Target, a tail assembly chaperone: MQSLNFKTPLKTYAINNDESTVIKINTTDYSLVERINKLTERTEALVQKYKNMKPEDVTFEIFLDVDKEIRKEIDYVLGAGVSQGAFGDVNCLSICDDGSMIFENFLNCVVPVIVSDIENAHAQQSKHIEKYLNQAKRLAK

Starting binder, a nanobody: QVQLVESGGALVQPGGSLRLSCAASGFTVRFYFMRWYRQAPGKEREWVAGMGLLGKSPSYEDSVKGRFTISRDDARNTVYLQMNSLKPEDTAVYYCNVGRRSDYWGQGTQVTVSS

Predicted starting complex, target first:
């Protein structure tokens, strides 16, 4: 089997200091910021739909279905296996000691860090492009 | 580079209103915890209001609940503090804060409530 290797701008994040649970992100992929934005919007909408239901209409099946949908959204944006590593078999709507849902604590922890790294990488990339364009301008004389 | 610039502080009479603004650059406010703090002369800086990124209602210190409203304009990358029914004890320098990898602060804007 032949391995083809090339350098990538992937950055790895460990969750709760557990190196077996990692998120790998291409921090130069600025389109990821828009996908993260949609992740936060979709998960908020799912939670609001659940919270707006009448108590008699809330079933364990709905609770499980919302968990599955949130996990799918997280894994689609942040990578396969991320939700399983972060939440295990615990329903991600479960309430933590601070009164927040587990998935809310997860996203509120992860999103600012990842977006900050993407924004910093973008700023560095813009400086490199500006330098390159300035060199091209001098040579065009 | 991360920068926060507060504005809108003024001298107002008790019962009056002000809107403070916090213009942010170097980051996108919607993805971060944004907070307002205040510091009266001779006192420690105290938290006033905050808004998170997901699933959390804005939160307020007890003495300002119902009078102050934090909000965000994502298009302008700006956070606001609407302050109504102002009291002399609200007199302070008001600071905007973002928690990223470390805390970033603006320079502050002076609010003075006196007759």
């Amino acid at each position: 089997m032949q391995s083809l290797n090339f350098k990538t701008p992937l950055k790895t994040y460990a969750i709760n200091n557990d190196e077996s649970t990692v998120i790998k992100i291409n921090t130069t992929d600025y389109s990821l910021v828009e996908r993260i934005n949609k992740l936060t919007e979709r998960t908020e909408a799912l939670v609001q739909k659940y919270k707006n239901m009448k108590p008699e209409d809330v079933t364990f099946e709905i609770f499980l279905d919302v968990d599955k949908e949130i996990r799918k959204e997280i894994d689609y944006v942040l990578g396969a296996g991320v939700s399983q590593g972060a939440f295990g078999d615990v329903n991600c709507l479960s309430i933590c000691d601070d009164g927040s849902m587990i998935f809310e604590n997860f996203l509120n922890c992860v999103v600012p860090v990842i977006v900050s790294d993407i924004e910093n990488a973008h700023a560095q990339q813009s400086k490199h492009i500006e330098k390159y364009l300035n060199q091209a301008k001098r040579l065009a004389k | 580079q991360v920068q926060l610039v507060e504005s809108g502080g003024a001298l107002v009479q008790p019962g009056g209103s002000l809107r403070l603004s916090c213009a942010a650059s170097g980051f996108t406010v919607r993805f971060y915890f944004m907070r307002w703090y205040r510091q009266a002369p001779g006192k420690e800086r105290e938290w006033v209001a905050g808004m998170g990124l997901l699933g959390k209602s804005p939160s307020y210190e007890d003495s300002v609940k119902g009078r102050f409203t934090i909000s965000r304009d994502d298009a302008r990358n700006t956070v606001y503090l609407q302050m109504n029914s102002l009291k002399p004890e609200d007199t302070a320098v008001y600071y905007c804060n973002v928690g990223r990898r470390s805390d970033y602060w603006g320079q502050g804007t002076q609010v003075t409530v006196s007759s």

The site was a helical surface of the target. The binder's CDR1 loop lay against target Asn37 and the stretch from Asn108 to Glu119, CDR2 reached toward Thr40, Glu44 and Phe103, and CDR3 met Ser116, Asp117 and Glu119. Residues are numbered sequentially along each chain, not by an antibody scheme.

All structures and binding effects here were computed, not observed. Each round applied mutations to the template, the best binder up to that point.

## Round 1: positions 53, 54 and 101

With Leu53 to Phe, Leu54 to Ser and Arg101 to Asp installed, the binder was predicted to be inferior. It found no reliable pose. In the template, the CDR2 leucines had rested against target residues including Leu107 and Val111, while Arg101 in CDR3 had paired with target Asp117. An aspartate might repel that partner, but the three effects could not be separated.

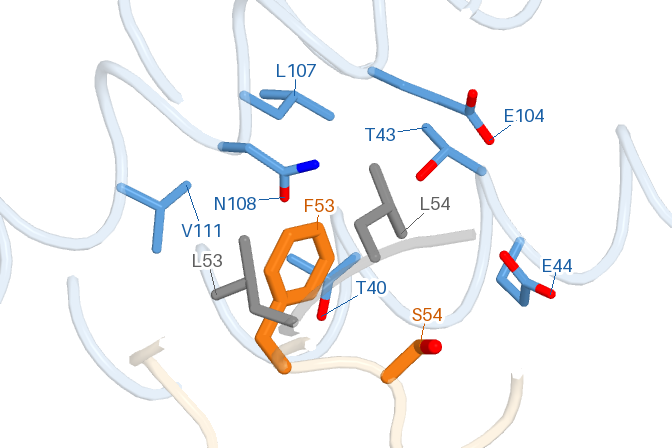
Leu53 to Phe and Leu54 to Ser, overlaid on the earlier pose near target Thr40, Leu107 and Val111, with old side chains gray, new ones orange and target residues blue. Throughout, dashed lines are the polar contacts of just the one model drawn; the text counts only contacts that most of the models share.

## Round 2: position 57

Ser57 to Asn was logged as a likely looser binder than the template. The CDR2 serine had made no lasting contact and the variant could not be placed with confidence, so the contacts offered no explanation.

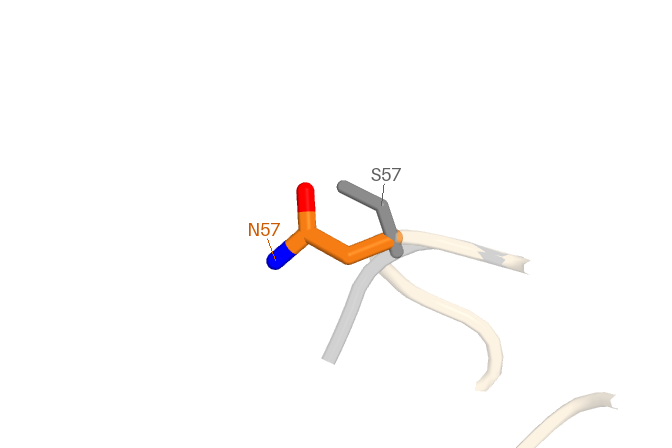
Ser57 to Asn on the earlier pose, with no target residue close enough to draw.

## Round 3: position 54

The Leu54 to Pro form was predicted to grip the target less tightly. Leucine had nestled among target Thr40, Glu44, Phe103, Glu104 and Leu107, its backbone hydrogen bonded to Asn108. Proline, which gave no settled pose, has less reach and may have constrained the loop.

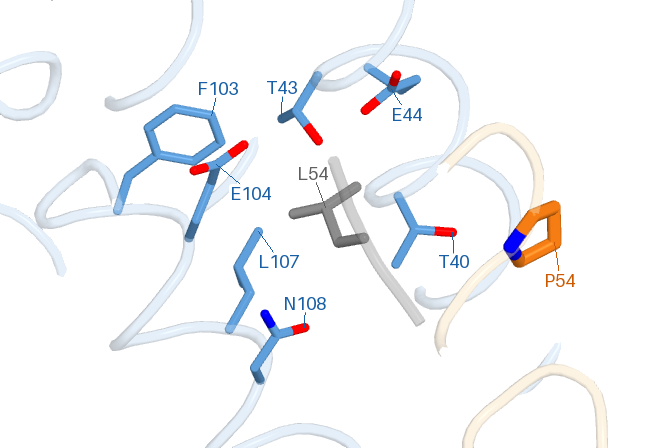
Leu54 to Pro on the earlier pose, among target Thr40, Glu44, Phe103 and Leu107.

## Round 4: position 54

Taken on its own, Leu54 to Ser appeared to disfavor binding in the model. Again the placement was uncertain. Serine was probably too small for the space leucine had filled, and this loss could have contributed in round 1.

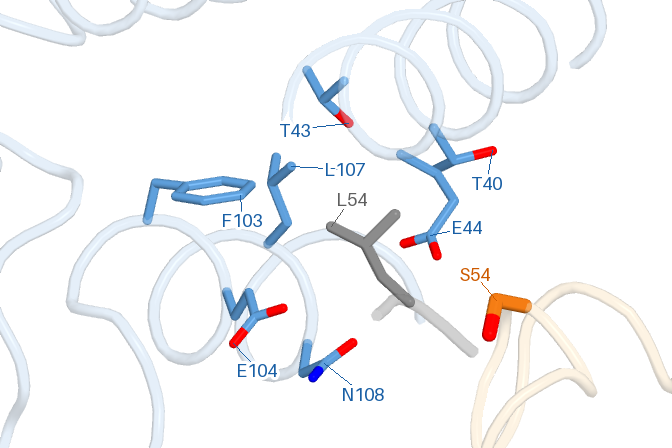
Leu54 to Ser on the earlier pose, facing target Thr40, Phe103 and Leu107.

## Round 5: positions 30, 33 and 54

Where Arg30 to Lys, Phe33 to Pro and Leu54 to Ile were made, predicted affinity climbed. In CDR1, Lys30 kept the hydrogen bond to target Asn37 and added a salt bridge to Glu41, while Pro33 leaned on target Pro112 where phenylalanine had met Asn108. Ile54 covered less than leucine but still touched target Thr40 and Leu107. No single mutation could be credited, and all three entered the template.

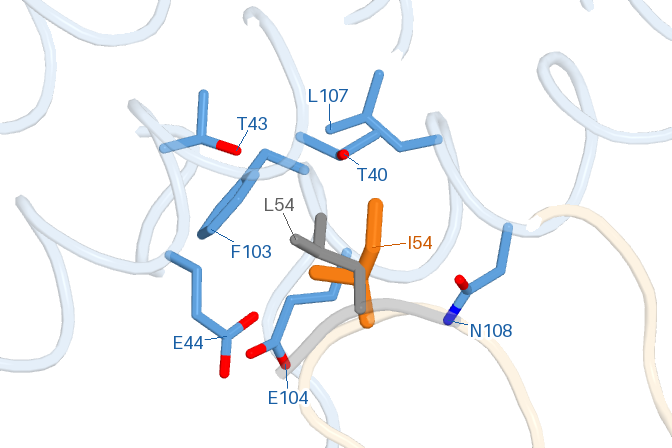
Leu54 to Ile beside target Thr40, Phe103 and Leu107.

## Round 6: position 55

With Gly55 to Lys installed, the binder was modelled as superior. This CDR2 residue only grazed target Glu44 before and after, so direct contact explained little, although a positive charge might suit the acidic neighborhood. Elsewhere, binder Tyr32 gained target Val115, Pro33 gained Asn108, and Leu53 traded Pro112 for Thr40, while Ile54 left Thr40 and Leu107. Lys55 was carried forward.

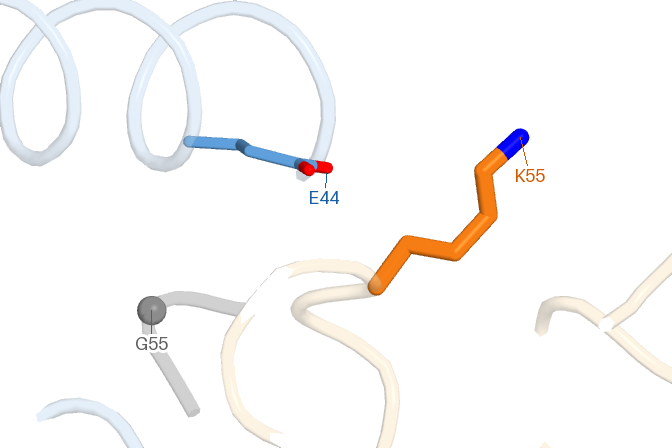
Gly55 to Lys near target Glu44, with the old binder laid onto the new pose.

## Round 7: positions 32, 53 and 101

The combination of Tyr32 to Leu, Leu53 to Phe and Arg101 to Gly went down as likely far looser than the template. No dependable pose emerged. Tyr32 in CDR1 had lain along target Pro112 and Val115, hydrogen bonding to Glu119 and the Ser116 backbone, which a leucine side chain cannot do. Phe53 may also have crowded target Leu107 and Val111, and glycine could not pair with Asp117.

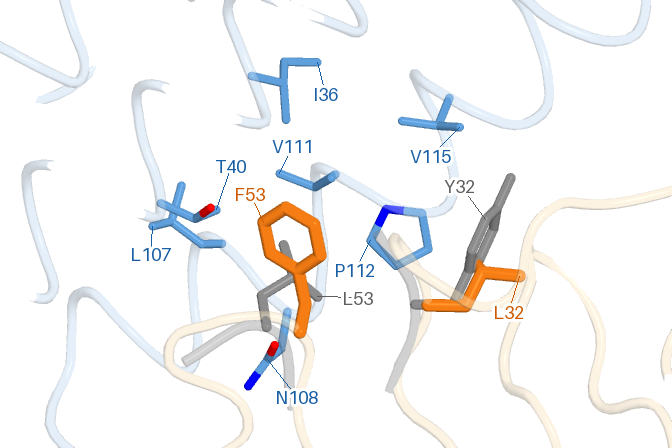
Leu53 to Phe and Tyr32 to Leu near target Leu107, Val111, Pro112 and Val115.

## Round 8: position 54

The Ile54 to His form was expected to hold the target more tightly. Isoleucine had simply packed against target Glu44 and Phe103. Histidine kept those contacts, extended to Thr40 and Thr43, and hydrogen bonded to Thr43, Glu104 and the backbone of Thr40 and Glu44. Its ring apparently supplied both bulk and polar atoms to a partly polar hollow. Binder Leu53 lost touch with target Thr40, and His54 joined the template.

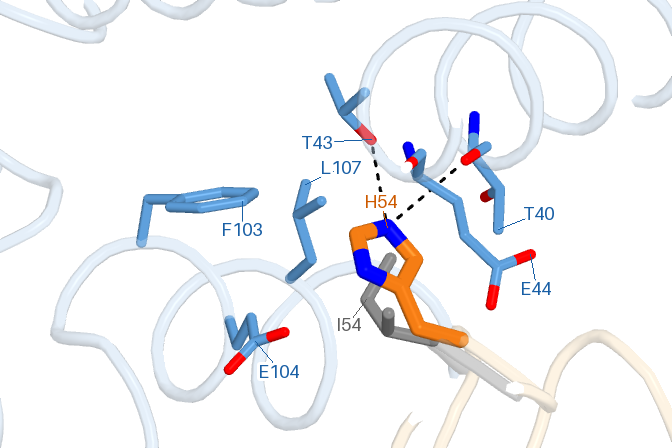
Ile54 to His among target Thr40, Thr43, Glu44, Phe103 and Glu104.

## Round 9: positions 32, 54 and 101

Taken together, Tyr32 to Thr, His54 to Lys and Arg101 to His appeared to disfavor computed binding strongly. The variant had no trustworthy pose. Threonine lacked the reach of Tyr32 toward target Glu119, and flexible lysine probably could not reproduce the hydrogen bonds of the His54 ring. The salt bridge from Arg101 to target Asp117 was also at risk.

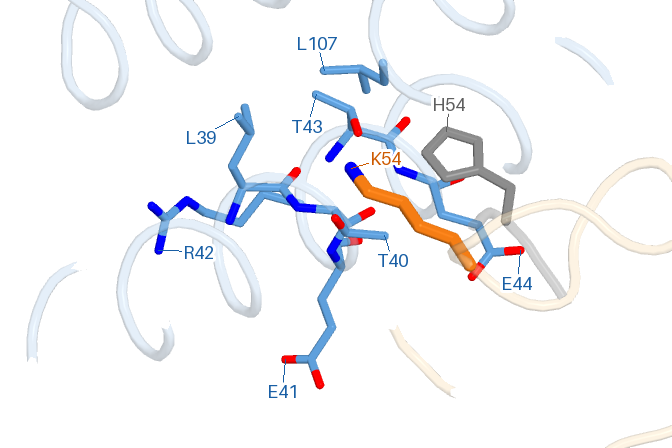
His54 to Lys on the earlier pose, near target Thr40, Thr43 and Glu44.

## Round 10: positions 27, 31 and 56

Where Phe27 to Tyr, Phe31 to Ile and Lys56 to Glu were made, predicted affinity fell sharply. The model could not settle on a placement. In CDR1, Phe27 had only brushed the target, but Phe31 had covered a largely greasy patch of Val33, Ile36, Asn37, Val111 and Val115. Isoleucine might underfill it, and Glu56 in CDR2 would bring a negative charge where lysine had lain against target Glu44.

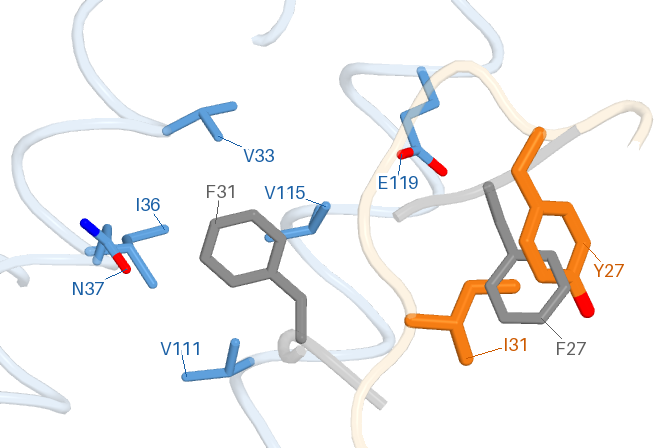
Phe31 to Ile and Phe27 to Tyr on the earlier pose, near target Val33, Ile36, Val115 and Glu119.

## Round 11: positions 28, 57 and 101

With Thr28 to Asn, Ser57 to Gly and Arg101 to Asn installed, the binder was predicted to be far inferior. Its position on the target was unresolved. Thr28 in CDR1 had bonded through its backbone to target Glu119, Ser57 had been peripheral, and Arg101 had paired with Asp117. These contacts did not readily explain so large a loss.

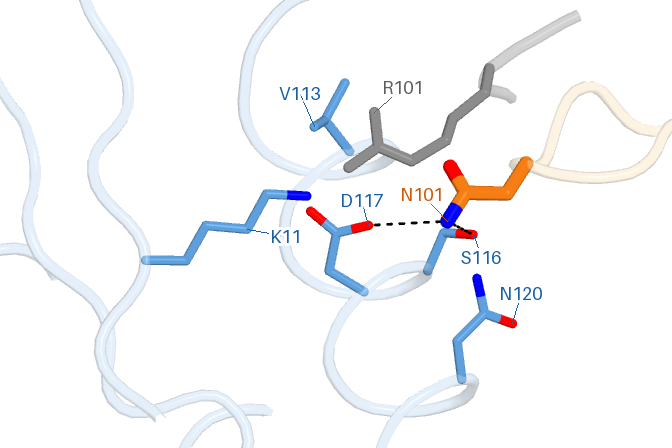
Arg101 to Asn near target Lys11, Ser116, Asp117 and Asn120.

## Round 12: position 57

Ser57 to Asn, on the current template, was logged as likely on par with it. Serine had skimmed target Glu44, Lys51 and Glu104, whereas asparagine hydrogen bonded to Glu104. The new bond brought no clear gain, and the mutation was not kept. The contrast with round 2 suggested that its effect depended on the surrounding sequence.

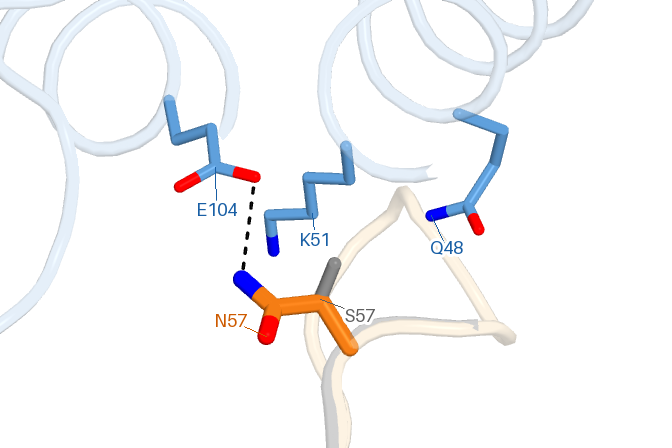
Ser57 to Asn near target Gln48, Lys51 and Glu104.

## Round 13: positions 26, 55 and 99

The form carrying Gly26 to Trp, Lys55 to Ala and Gly99 to Ala was modelled as gripping about as tightly. Position 26 in CDR1 stayed at the fringe of target Glu119, and position 99 in CDR3 lost a faint contact with Pro112. Ala55 preserved the backbone hydrogen bond that Lys55 now made to target Glu44, suggesting the charge was dispensable here. Binder His54 lost its packing against target Thr40, and the template stood.

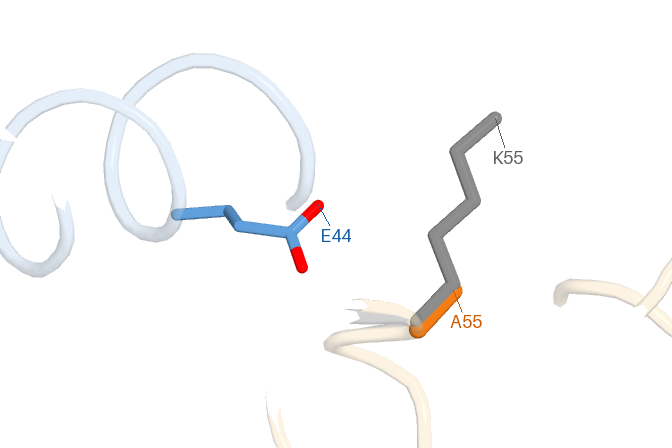
Lys55 to Ala beside target Glu44.

## Round 14: positions 56, 57 and 101

As a set, Lys56 to Ser, Ser57 to Asn and Arg101 to Gly appeared to favor binding in the prediction. Ser56 kept the backbone bond to target Glu44 and added hydrogen bonds to Glu44 and Gln48, where lysine had only packed. Asn57 again bonded to target Glu104. Gly101 gave up the salt bridge to target Asp117 but also escaped the like charge of Lys11. Binder Arg100 exchanged a hydrogen bond to target Ser116 for one to Asn120, and His54 eased off Thr40.

Because Asn57 alone had been neutral, the gain presumably needed at least one of the other mutations. All three were kept.

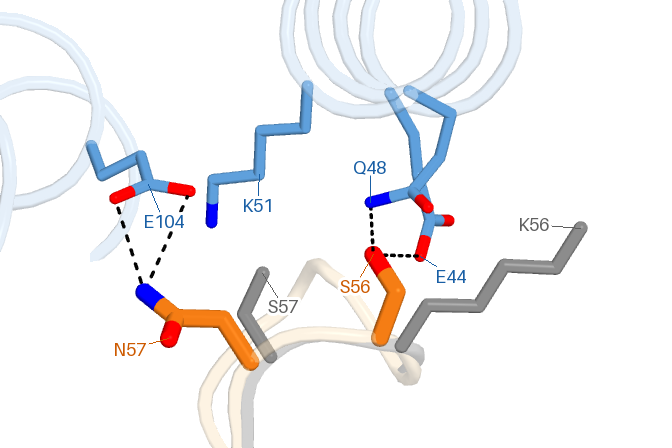
Lys56 to Ser and Ser57 to Asn facing target Glu44, Gln48, Lys51 and Glu104.

## Round 15: position 32

Where Tyr32 to Leu was made alone, expected affinity dropped steeply. No convincing pose remained. Tyrosine had combined packing on target Pro112 and Val115 with hydrogen bonds to Glu119 and the Ser116 backbone. The ring, its hydroxyl or both therefore seemed necessary, consistent with rounds 7 and 9.

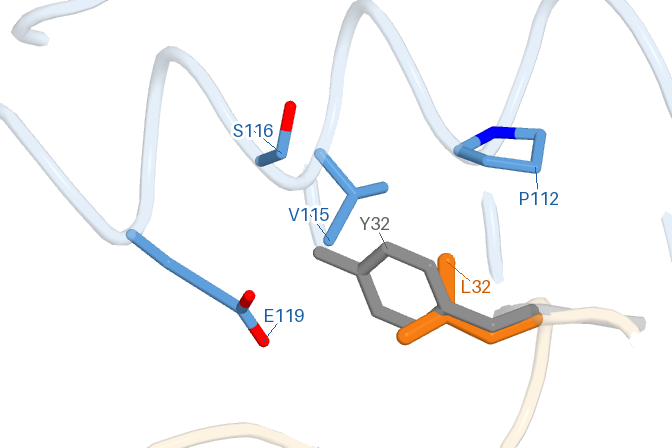
Tyr32 to Leu on the earlier pose, near target Pro112, Val115, Ser116 and Glu119.

## Round 16: positions 31, 54 and 100

With Phe31 to Met, His54 to Val and Arg100 to His installed, the binder was computed to be much inferior. Met31 lost target Val111, and Val54 touched Glu44 and Glu104 without histidine's hydrogen bonds. His100 bonded to target Ser116 and Glu119 but lacked arginine's salt bridge and its bond to Asn120. Binder Thr28, Tyr32 and Ser56 also shed contacts, so the damage seemed widespread.

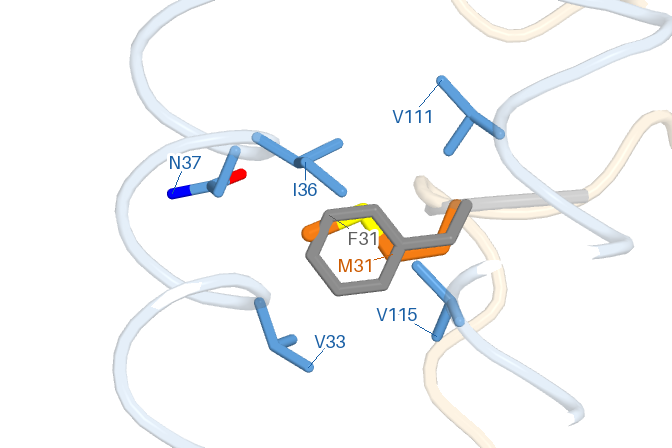
Phe31 to Met against target Val33, Ile36, Asn37, Val111 and Val115.

## The resulting design

The best design came from round 14: QVQLVESGGALVQPGGSLRLSCAASGFTVKFYPMRWYRQAPGKEREWVAGMGLHKSNPSYEDSVKGRFTISRDDARNTVYLQMNSLKPEDTAVYYCNVGRGSDYWGQGTQVTVSS

It carried Lys30, Pro33, His54, Lys55, Ser56, Asn57 and Gly101. It was predicted to bind far better than the starting nanobody, with a confidently modelled interface.

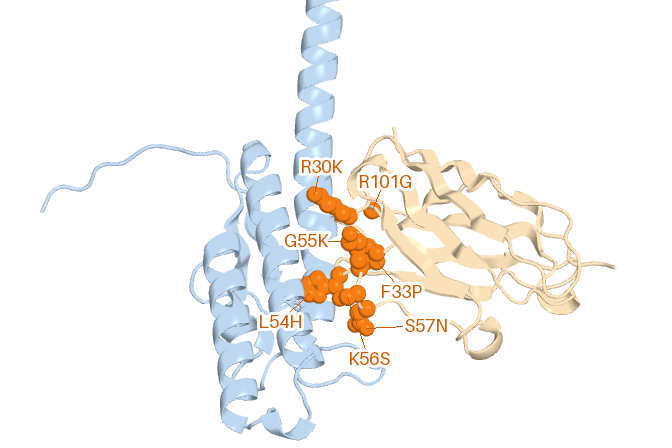
The whole final complex, target pale blue and binder pale orange, with side chains that differ from the start as orange spheres.

## What the target wanted

The predictions favored a hydrophobic center flanked by hydrogen bonds. The clearest preferences, each tested alone, were for binder Tyr32, an aromatic hydrogen bonder spanning target Pro112 to Glu119, and His54, a polar ring among target Thr43, Glu44, Phe103 and Glu104.

Binder Phe31 and Leu53 supplied nonpolar bulk around target Val111, and Arg100 a positive charge for Glu119, though these were only replaced alongside other mutations. Small polar residues at binder positions 56 and 57 suited target Glu44, Gln48 and Glu104. Position 55 did better with lysine than glycine but seemed to tolerate alanine, and Arg101 was expendable.

The predictions argued against leucine at binder position 32 and serine or proline at 54 and, less certainly, against replacing Phe31, enlarging Leu53 or placing an acid at 56.